Biochemist: The target is a copper-binding protein from Terriglobia: MRSLVPSLLFLLVASGCQRNPLPQPVKEYRMSGEIVSMDAKSQTATVKHGKIDGWMEAMTMEYPVKDQQEFAKLKVGKKIQAKILVQGMDYWIAAASEDK

The starting binder is an antibody Fv: VH: QVQLQQSDAELVKPGASVKISCKASGYTFTDYPIHWAKQKPEQGLEWIGYIYPEDGDTKYNEKFKGKATLTADKSSSTAYMQLNSLTSEDSAVYFCKRFFFAHWGQGTTLTVSS VL: DIQMTQSPASLSVSVGETVTITCRASENKYNNLAWYQQKQGKSPQLLVYAASILADGVPSRFSGSGSGTQYSLKINSLQSEDFGSYYCQHVSSKSLTFGGGTRLEIK

The two are predicted to dock like this:
């Protein structure tokens, strides 16, 4: 939690770094699916997945994987369970594990 | 907030070149490609190409090879598109767009008139 | 590369009517289809992504549907602010592939 009160001297000296709106809240979803393809350049995985409760129906969709170590764990053809984060108009796979 | 701020409208003569800028803020500039699109008056959107700012890698729609050159300056978080050998067919609004759906620049109108 | 065929190219309608715009994809591989609204002189604004999910702040009179190669945008009870142009897009990191657009005009 960050204070919006003008910090005495520090906020004034720091040029009011908190003048912008607060960040959009992050929503979390669970996804199960199969990795159909991957692209290392964009760090994305295309996943054929089931319904994501509260968000979307079953489909095949391209997902960014922001964490490079998480991306490196993924392999085409693997079935996964994944945590999806959504913030405003951005979404990504935050973590994934192989489904057994 | 992600913002893409484009340079002002240009009025130029045939045969000239122009360089349109797209200044990014609200995210890490080198994390995403910047795409460019062309829209002639009352017509649809046409993809020009993209640039990855981290390494300067580019891809062009074949139709725009030789016409457009994409560059990026990491220190200013700014992408550029240069258009060469301008003709009236190049008169259009040009948009920059960050990868995924929602993050568009406001557009730069180019008018090529003799 | 995937191609998007959008119809109709233009449509003249009255406030309060229901409008349907369609896009056909050349390939049945990916279902991430977006719809944009564009007002004259403005950049496109996202309406729908993932074929059927409304973007934040978009009125519920808009709805998207479809899968595979056939997609639709429906506008129920058209409002005066809904006039403008509409585009579908196949969403990819590798290129921007747009439908040809639909101009929605007041009858």
């Amino acid at each position: 939690m960050r204070s919006l009160v003008p910090s005495l001297l520090f906020l004034l000296v720091a040029s009011g770094c908190q003048r912008n709106p607060l960040p959009q809240p992050v929503k979390e979803y669970r996804m199960s699916g199969e990795i159909v393809s991957m692209d290392a350049k964009s760090q994305t995985a295309t996943v054929k997945h089931g319904k994501i409760d509260g968000w979307m129906e079953a489909m095949t969709m391209e997902y960014p994987v922001k964490d490079q170590q998480e991306f490196a764990k993924l392999k085409v053809g693997k079935k996964i369970q994944a945590k999806i984060l959504v913030q405003g108009m951005d979404y990504w796979i935050a973590a994934a594990s192989e489904d057994k | 907030q992600v913002q893409l701020q484009q340079s002002d409208a240009e009025l130029v003569k045939p045969g000239a070149s122009v360089k349109i800028s797209c200044k990014a803020s609200g995210y890490t500039f080198t994390d995403y490609p910047i795409h460019w699109a062309k829209q002639k008056p009352e017509q649809g959107l046409e993809w020009i190409g993209y640039i990855y700012p981290e390494d300067g890698d580019t891809k062009y729609n074949e139709k725009f090879k030789g016409k457009a050159t994409l560059t990026a300056d990491k220190s200013s978080s700014t992408a550029y598109m240069q258009l060469n050998s301008l003709t009236s067919e190049d008169s259009a609004v040009y948009f920059c767009k960050r990868f995924f759906f929602a993050h568009w620049g406001q557009g730069t109108t180019l008018t090529v008139s003799s | 590369d995937i191609q998007m065929t959008q119809s109709p190219a233009s449509l003249s309608v009255s406030v309060g009517e229901t409008v349907t715009i369609t896009c056909r994809a050349s390939e049945n591989k990916y279902n991430n289809l977006a719809w944009y609204q564009q007002k004259q002189g403005k950049s496109p604004q996202l309406l729908v992504y993932a074929a059927s999910i409304l973007a934040d702040g978009v009125p519920s009179r808009f709805s998207g549907s479809g899968s595979g190669t056939q997609y639709s945008l429906k506008i129920n009870s058209l409002q005066s602010e809904d006039f403008g142009s509409y585009y579908c897009q196949h969403v990819s990191s590798k290129s921007l592939t747009f439908g040809g657009g639909t101009r929605l005009e007041i009858k």

Where do they meet?

Structural biologist: On a face of strands and loops. The target's Trp55, Met56, Met59, Met61, Pro64, Met89 and Tyr91 offer nonpolar surface, while its Asp39, Lys41, Glu62 and Asp90 offer charges. I label binder residues heavy or light and number each chain sequentially, without an antibody numbering scheme. Every structure and binding outcome here is a computer prediction, not a measurement.

Biochemist: Does heavy Ala102→Pro help or hurt?

Structural biologist: It helps predicted binding, so this design becomes the parent, the one we build on. In CDR-H3, proline rests against target Met89 as alanine does, and light Ala55 now reaches that methionine too. Proline's restricted backbone may steady the loop.

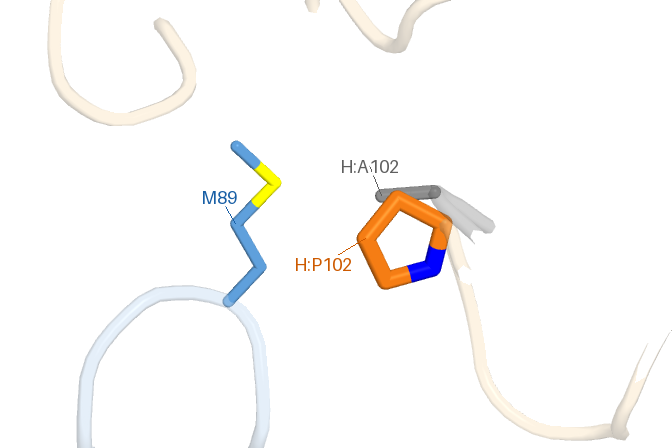
Heavy Ala102→Pro beside target Met89, with the old side chain gray, the new one orange and the target blue. Throughout, dashed lines are the polar contacts of just the one model drawn; the text counts only contacts that most of the models share.

Biochemist: Do heavy Tyr32→Leu, Tyr52→Glu and Phe100→Tyr reduce the hold on the target?

Structural biologist: Yes, the predicted hold drops sharply, and the parent stays. There, heavy Tyr32 grazes target Lys66, heavy Tyr52 lies against target Lys41, and heavy Phe100 covers a patch including target Pro64 and Tyr91. The variant cannot be placed reliably, so its contacts offer no explanation.

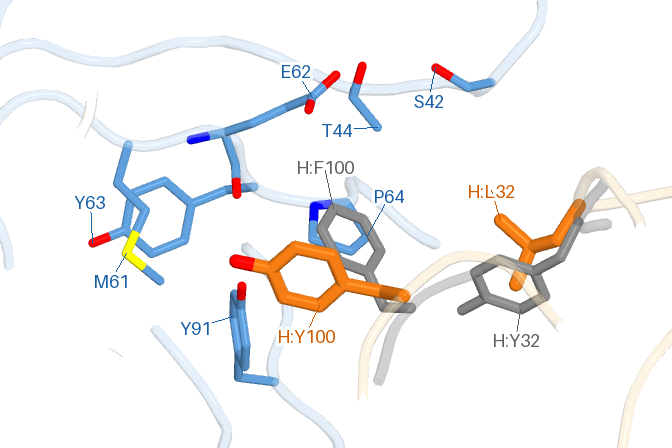
Heavy Phe100→Tyr and Tyr32→Leu overlaid on the parent's pose, with target Glu62, Pro64 and Tyr91.

Biochemist: Would light Tyr49→Ile and Ala50→Met tighten or loosen the grip?

Structural biologist: Loosen it greatly, in the prediction. Light Tyr49, a framework residue, hydrogen-bonds to target Trp55 and contacts target Tyr91; isoleucine meets only target Met89. In CDR-L2, light Met50 reaches target Trp55 and Tyr91 but gives up alanine's contact with target Met59. The lost bond or crowding could be responsible.

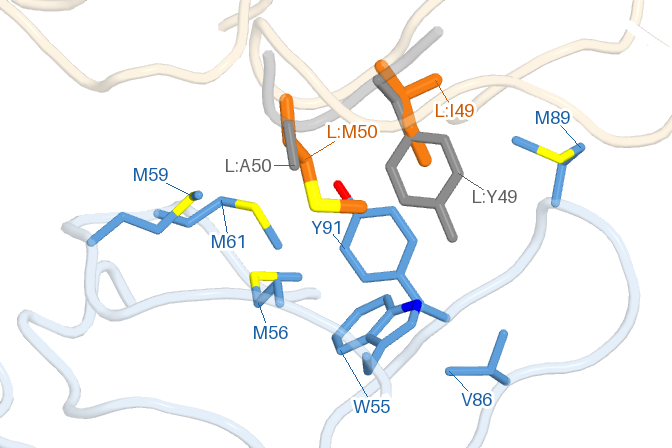
Light Ala50→Met and Tyr49→Ile among target Trp55, Met56, Met59, Met89 and Tyr91.

Biochemist: In which direction do light Asn31→Leu and Ile53→Met push binding?

Structural biologist: Downward, as modelled. Leucine in CDR-L1 still touches target Met59, but asparagine's hydrogen bonds to the backbone of target Thr60 disappear. Light Met53 keeps isoleucine's partners, target Trp55 and Met56. The missing bonds are a plausible cause, though the replacements aren't separated.

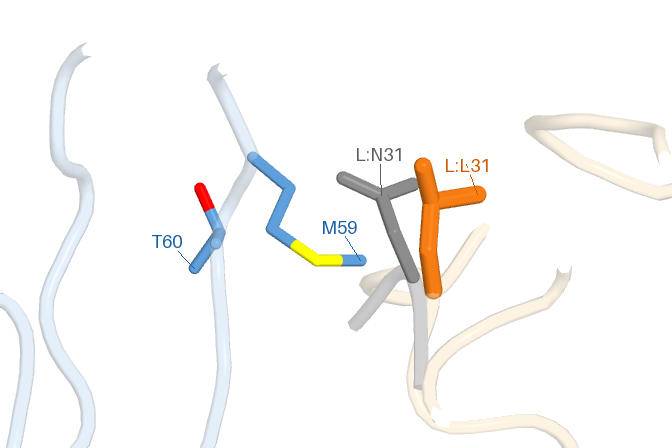
Light Asn31→Leu beside target Met59 and Thr60.

Biochemist: Is the design with heavy Tyr32→Ile and light Ile53→Val a stronger binder?

Structural biologist: Yes, it is predicted to be stronger, and both replacements enter the parent. In CDR-H1, heavy Ile32 drops tyrosine's faint contact with target Lys66. In CDR-L2, the smaller light Val53 still meets target Trp55 and Met56. Such similar contacts don't explain the gain.

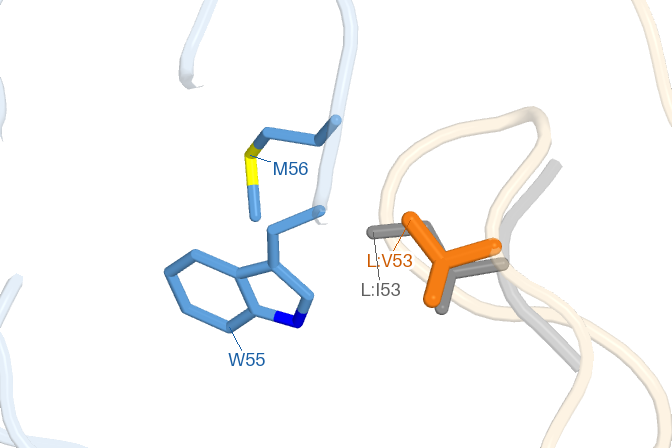
Light Ile53→Val beside target Trp55 and Met56.

Biochemist: Do heavy Tyr52→Phe and light Tyr49→Trp help or hurt?

Structural biologist: They hurt computed binding. Heavy Phe52, in CDR-H2, keeps target Lys41 but loses target Ser42. Light Trp49 lies against target Trp55 without tyrosine's hydrogen bond and trades target Met89 for Tyr91. Light Tyr30 and Ala55 also lose target Thr60 and Met89, respectively, so the larger ring may shift the light chain.

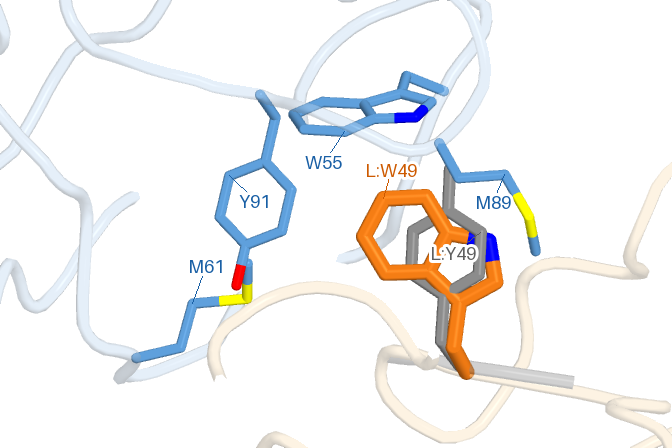
Light Tyr49→Trp with target Trp55, Met61, Met89 and Tyr91.

Biochemist: Do heavy Phe100→Tyr and light Lys94→Tyr weaken the hold?

Structural biologist: Yes, the expected hold is far weaker, with no dependable pose. In the parent, heavy Phe100 sits on target Pro64 and Tyr91, and light Lys94 in CDR-L3 forms a salt bridge with target Asp39. Neutral tyrosine cannot reproduce that charge pair.

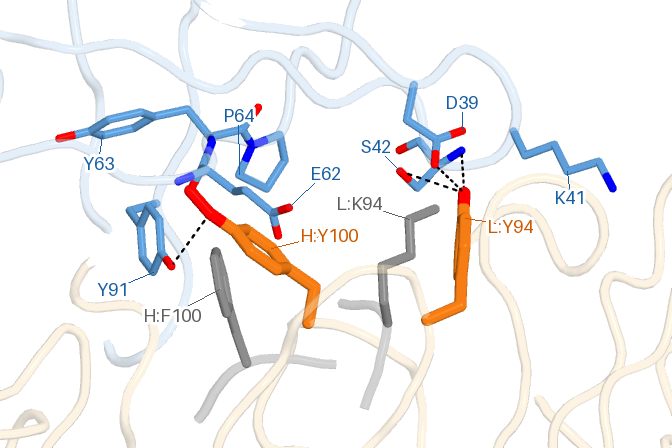
Heavy Phe100→Tyr and light Lys94→Tyr with target Asp39, Pro64 and Tyr91.

Biochemist: Would heavy Glu54→Asp and light Val53→Ile tighten or loosen the grip?

Structural biologist: They are predicted to loosen it. Neither acid at heavy 54, in CDR-H2, makes lasting target contact, and light 53 meets target Trp55 and Met56 either way. The result fits a preference for valine, but neither that replacement nor a mechanism is singled out.

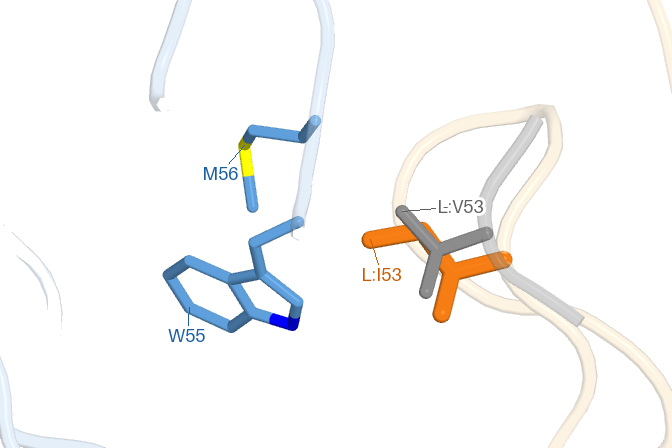
Light Val53→Ile beside target Trp55 and Met56.

Biochemist: Which way does heavy Phe100→Tyr alone push binding?

Structural biologist: Downward, by prediction. This CDR-H3 ring keeps target Pro64 but loses target Tyr91. The only addition is a hydroxyl, which may be awkward to bury against nonpolar surface. The drop is smaller than when light Lys94→Tyr accompanies it, suggesting that replacement adds its own cost.

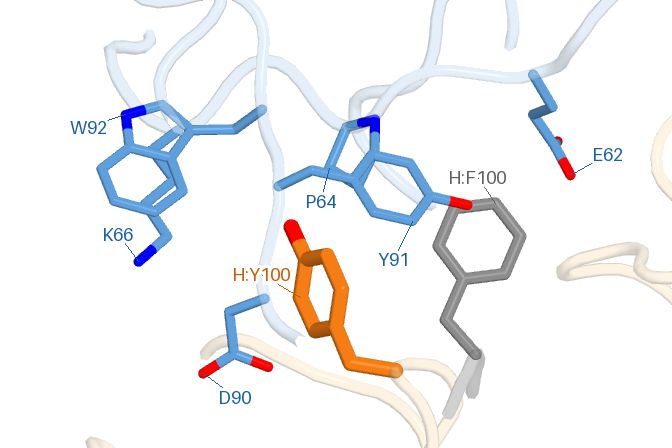
Heavy Phe100→Tyr with target Glu62, Pro64 and Tyr91.

Biochemist: Do heavy Tyr52→Asn, light Tyr30→Asp and light Val53→Ile make a stronger binder?

Structural biologist: No, a much weaker one in the model, with no settled placement. The parent's heavy Tyr52 covers target Lys41 and Ser42, and its light Tyr30 in CDR-L1 covers target Thr46 and Thr60. Short polar side chains probably cannot replace those broad rings; light Ile53 may contribute too.

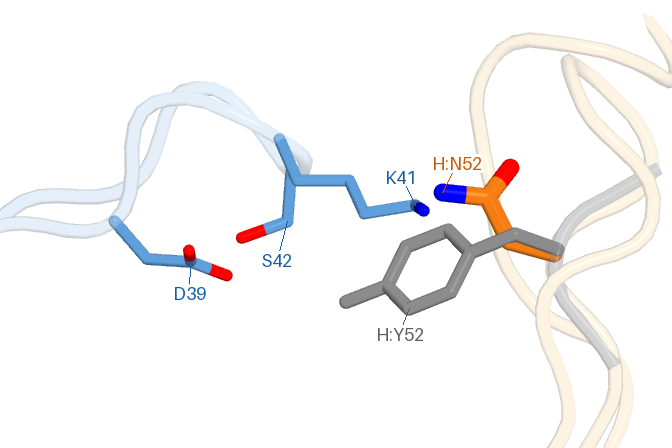
Heavy Tyr52→Asn overlaid on the parent's pose, with target Asp39, Lys41 and Ser42.

Biochemist: Does light Lys94→Arg help or hurt?

Structural biologist: It badly hurts predicted binding. The salt bridge to target Asp39 survives, yet heavy Phe100 loses target Tyr91 and light Tyr49 loses target Met89. Positive charge alone seems insufficient: arginine's longer, broader side chain may nudge the rest of the interface out of position.

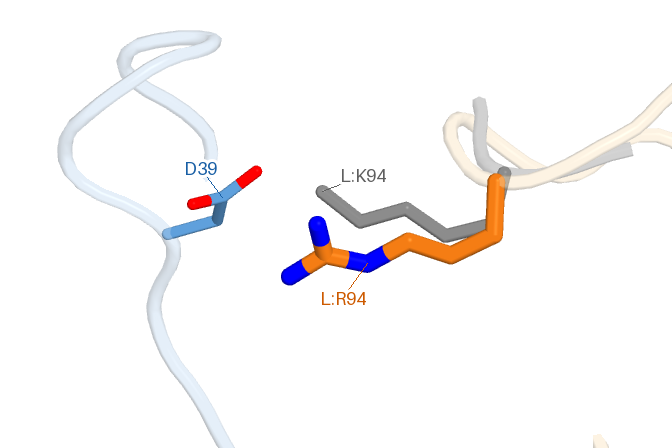
Light Lys94→Arg beside target Asp39.

Biochemist: Do light Tyr30→Gln and Ser93→Asp reduce the hold?

Structural biologist: Yes, the modelled hold falls steeply, and the pose is uncertain. Glutamine removes the ring lying on target Thr46 and Thr60. Light Ser93 in CDR-L3 hydrogen-bonds to target Glu62 in the parent, so aspartate could set like charges against each other.

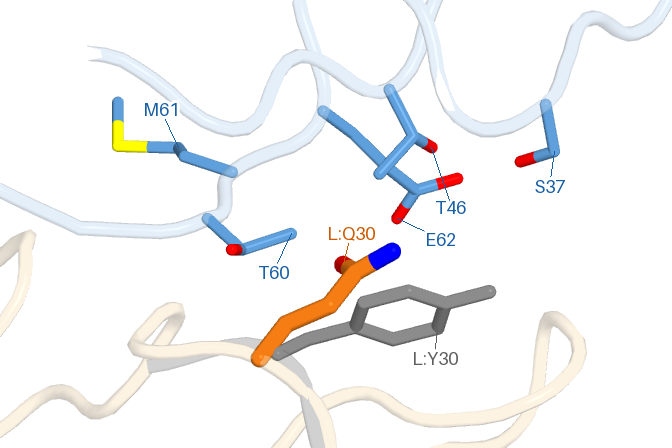
Light Tyr30→Gln overlaid on the parent's pose, with target Thr46, Thr60 and Glu62.

Biochemist: Would heavy Tyr52→Leu, heavy Phe99→Asn and light Val91→Ser tighten or loosen the grip?

Structural biologist: Loosen it severely, the prediction says, leaving no trustworthy pose. The ring against target Lys41 and Ser42 is gone. Heavy Phe99 and light Val91 only brush target Glu62 in the parent, but their nonpolar bulk might support CDR-H3 and CDR-L3.

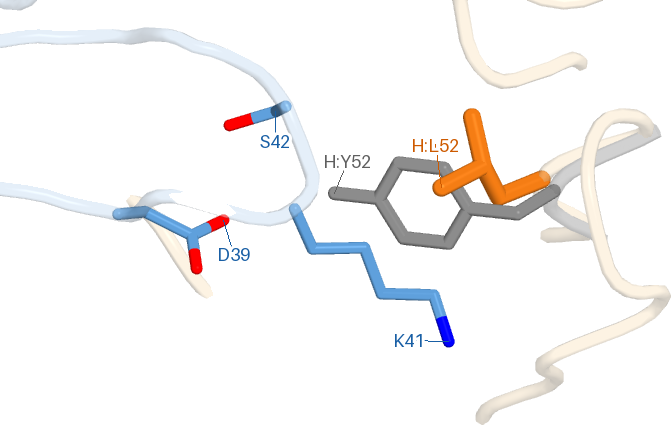
Heavy Tyr52→Leu overlaid on the parent's pose, with target Asp39, Lys41 and Ser42.

Biochemist: In which direction do light Val53→Tyr and Lys94→His push binding?

Structural biologist: Far downward, as computed, and no clear pose emerges. Tyrosine may be too bulky for valine's place against target Trp55 and Met56. Histidine, shorter than lysine and mostly neutral, is probably a poor partner for target Asp39.

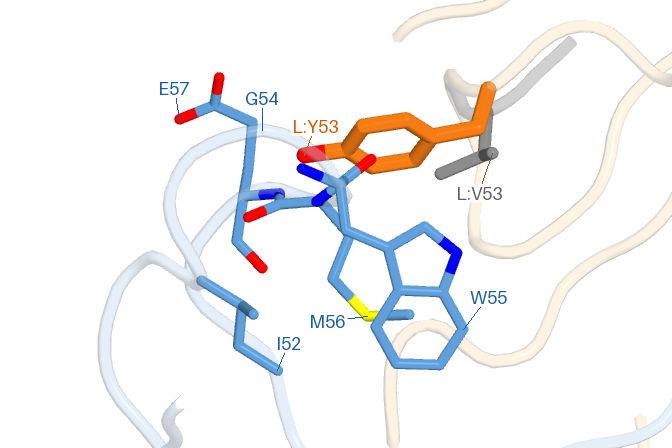
Light Val53→Tyr overlaid on the parent's pose, with target Trp55 and Met56.

Biochemist: Is the design with heavy Asp57→Trp, light Asn31→Tyr and light Tyr49→Glu stronger?

Structural biologist: No, it is predicted to be far weaker and has no reliable placement. It removes side chains that bond to the target: heavy Asp57 in CDR-H2 pairs with target Lys41, light Asn31 with target Thr60, and light Tyr49 with target Trp55. Any of those losses could matter.

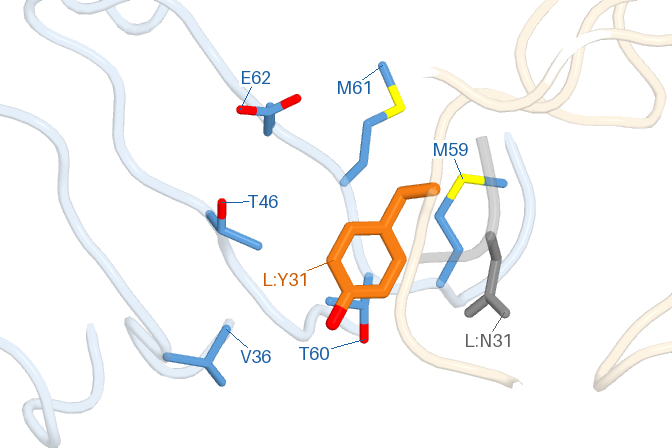
Light Asn31→Tyr overlaid on the parent's pose, with target Met59, Thr60 and Met61.

Biochemist: Do heavy Phe100→Trp, light Tyr30→Trp and light Lys94→Asp help or hurt?

Structural biologist: They hurt modelled binding greatly, leaving the pose unresolved. Larger rings may not fit where heavy Phe100 meets target Pro64 and Tyr91, or where light Tyr30 meets target Thr46 and Thr60. Light Asp94 could also turn attraction to target Asp39 into repulsion.

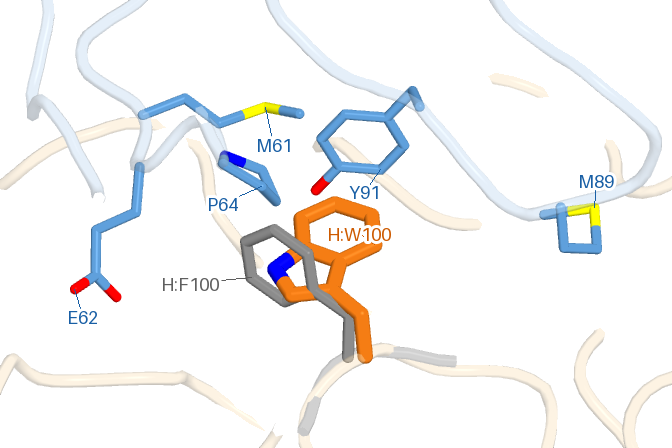
Heavy Phe100→Trp overlaid on the parent's pose, with target Pro64, Met89 and Tyr91.

Biochemist: Does heavy Phe99→His reduce the hold?

Structural biologist: Yes, the predicted hold is much reduced. Phenylalanine only skims target Glu62, whereas histidine contacts target Met89 in a different binding pose. I infer that the nonpolar ring helps shape CDR-H3, a role its sparse target contact would hide.

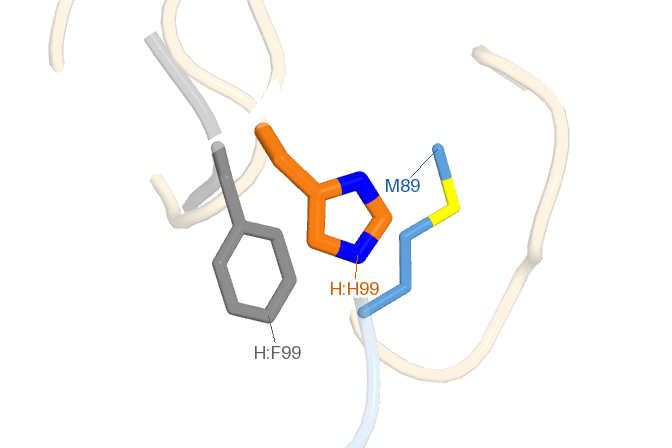
Heavy Phe99→His near target Met89, with the parent overlaid on the new pose.

Biochemist: Would heavy Ile32→Tyr, Tyr52→Phe and Phe101→Trp tighten or loosen the grip?

Structural biologist: Tighten it, by prediction, and all three are kept. Heavy Tyr32 again grazes target Lys66, and heavy Phe52 retains target Lys41 and Ser42. In CDR-H3, heavy Phe101 hardly reaches the target, but tryptophan lies against target Pro64, Asp90 and Tyr91 and hydrogen-bonds to that tyrosine's backbone.

Nearby, heavy Phe99 gains target Ser42 and Pro64, and heavy His103 gains target Met89 as light Tyr49 and Ala55 lose it. Tryptophan's broad ring and NH donor offer a plausible explanation, although no design tests it alone.

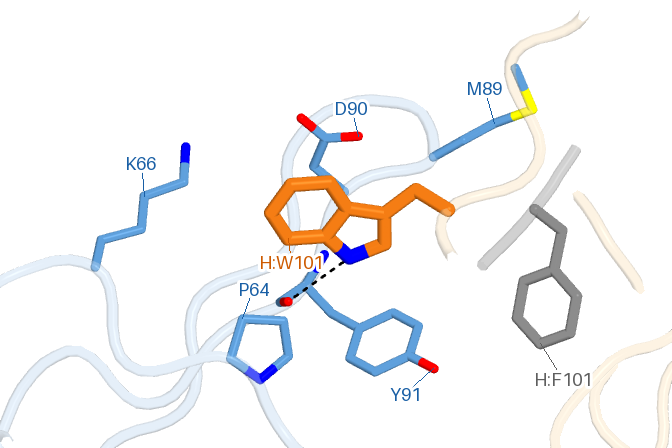
Heavy Phe101→Trp with target Pro64, Met89, Asp90 and Tyr91.

Biochemist: Which design is best overall?

Structural biologist: That one, with far better predicted binding than the start. Its net replacements are heavy Tyr52→Phe, Phe101→Trp and Ala102→Pro, plus light Ile53→Val: VH: QVQLQQSDAELVKPGASVKISCKASGYTFTDYPIHWAKQKPEQGLEWIGYIFPEDGDTKYNEKFKGKATLTADKSSSTAYMQLNSLTSEDSAVYFCKRFFWPHWGQGTTLTVSS VL: DIQMTQSPASLSVSVGETVTITCRASENKYNNLAWYQQKQGKSPQLLVYAASVLADGVPSRFSGSGSGTQYSLKINSLQSEDFGSYYCQHVSSKSLTFGGGTRLEIK

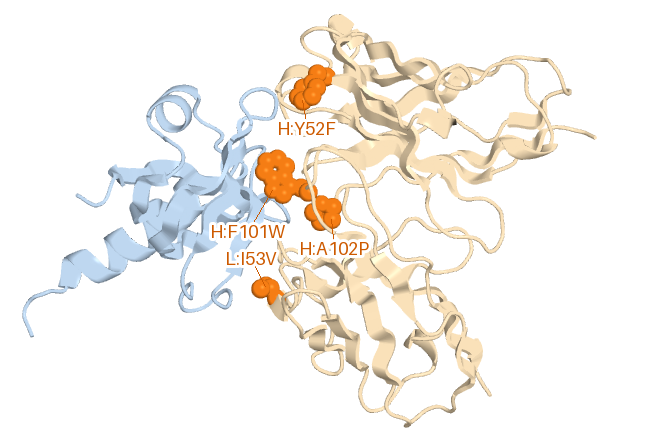
The final complex, with the target pale blue, the binder pale orange and side chains that differ from the start as orange spheres.

Biochemist: What does this target want from a binder?

Structural biologist: The predictions favor an aromatic CDR-H3, with heavy Phe99, Phe100 and Trp101 around target Pro64 and Tyr91, and heavy Pro102 on target Met89. Around target Trp55 and Met56, they favor light Tyr49 with its hydrogen bond, beside compact light Ala50 and Val53. Rings at heavy 52 and light 30 cover target Lys41 and Thr60, respectively.

The favored design also matches the polar groups. Heavy Asp55 and Asp57 pair with target Lys41, heavy Arg98 with target Asp90, light Asp56 with target Lys27, and light Lys94 with target Asp39. Light Asn31, Asn32 and Ser93 hydrogen-bond to target Thr60, Tyr91 and Glu62, in that order.

The clearest predicted penalties come from single replacements: histidine at heavy 99, tyrosine at heavy 100 and even arginine at light 94. Combined replacements suggest, less certainly, avoiding bulk at light 50 and 53, acids facing target Asp39 or Glu62, and loss of the hydrogen bonds at light 31 and 49.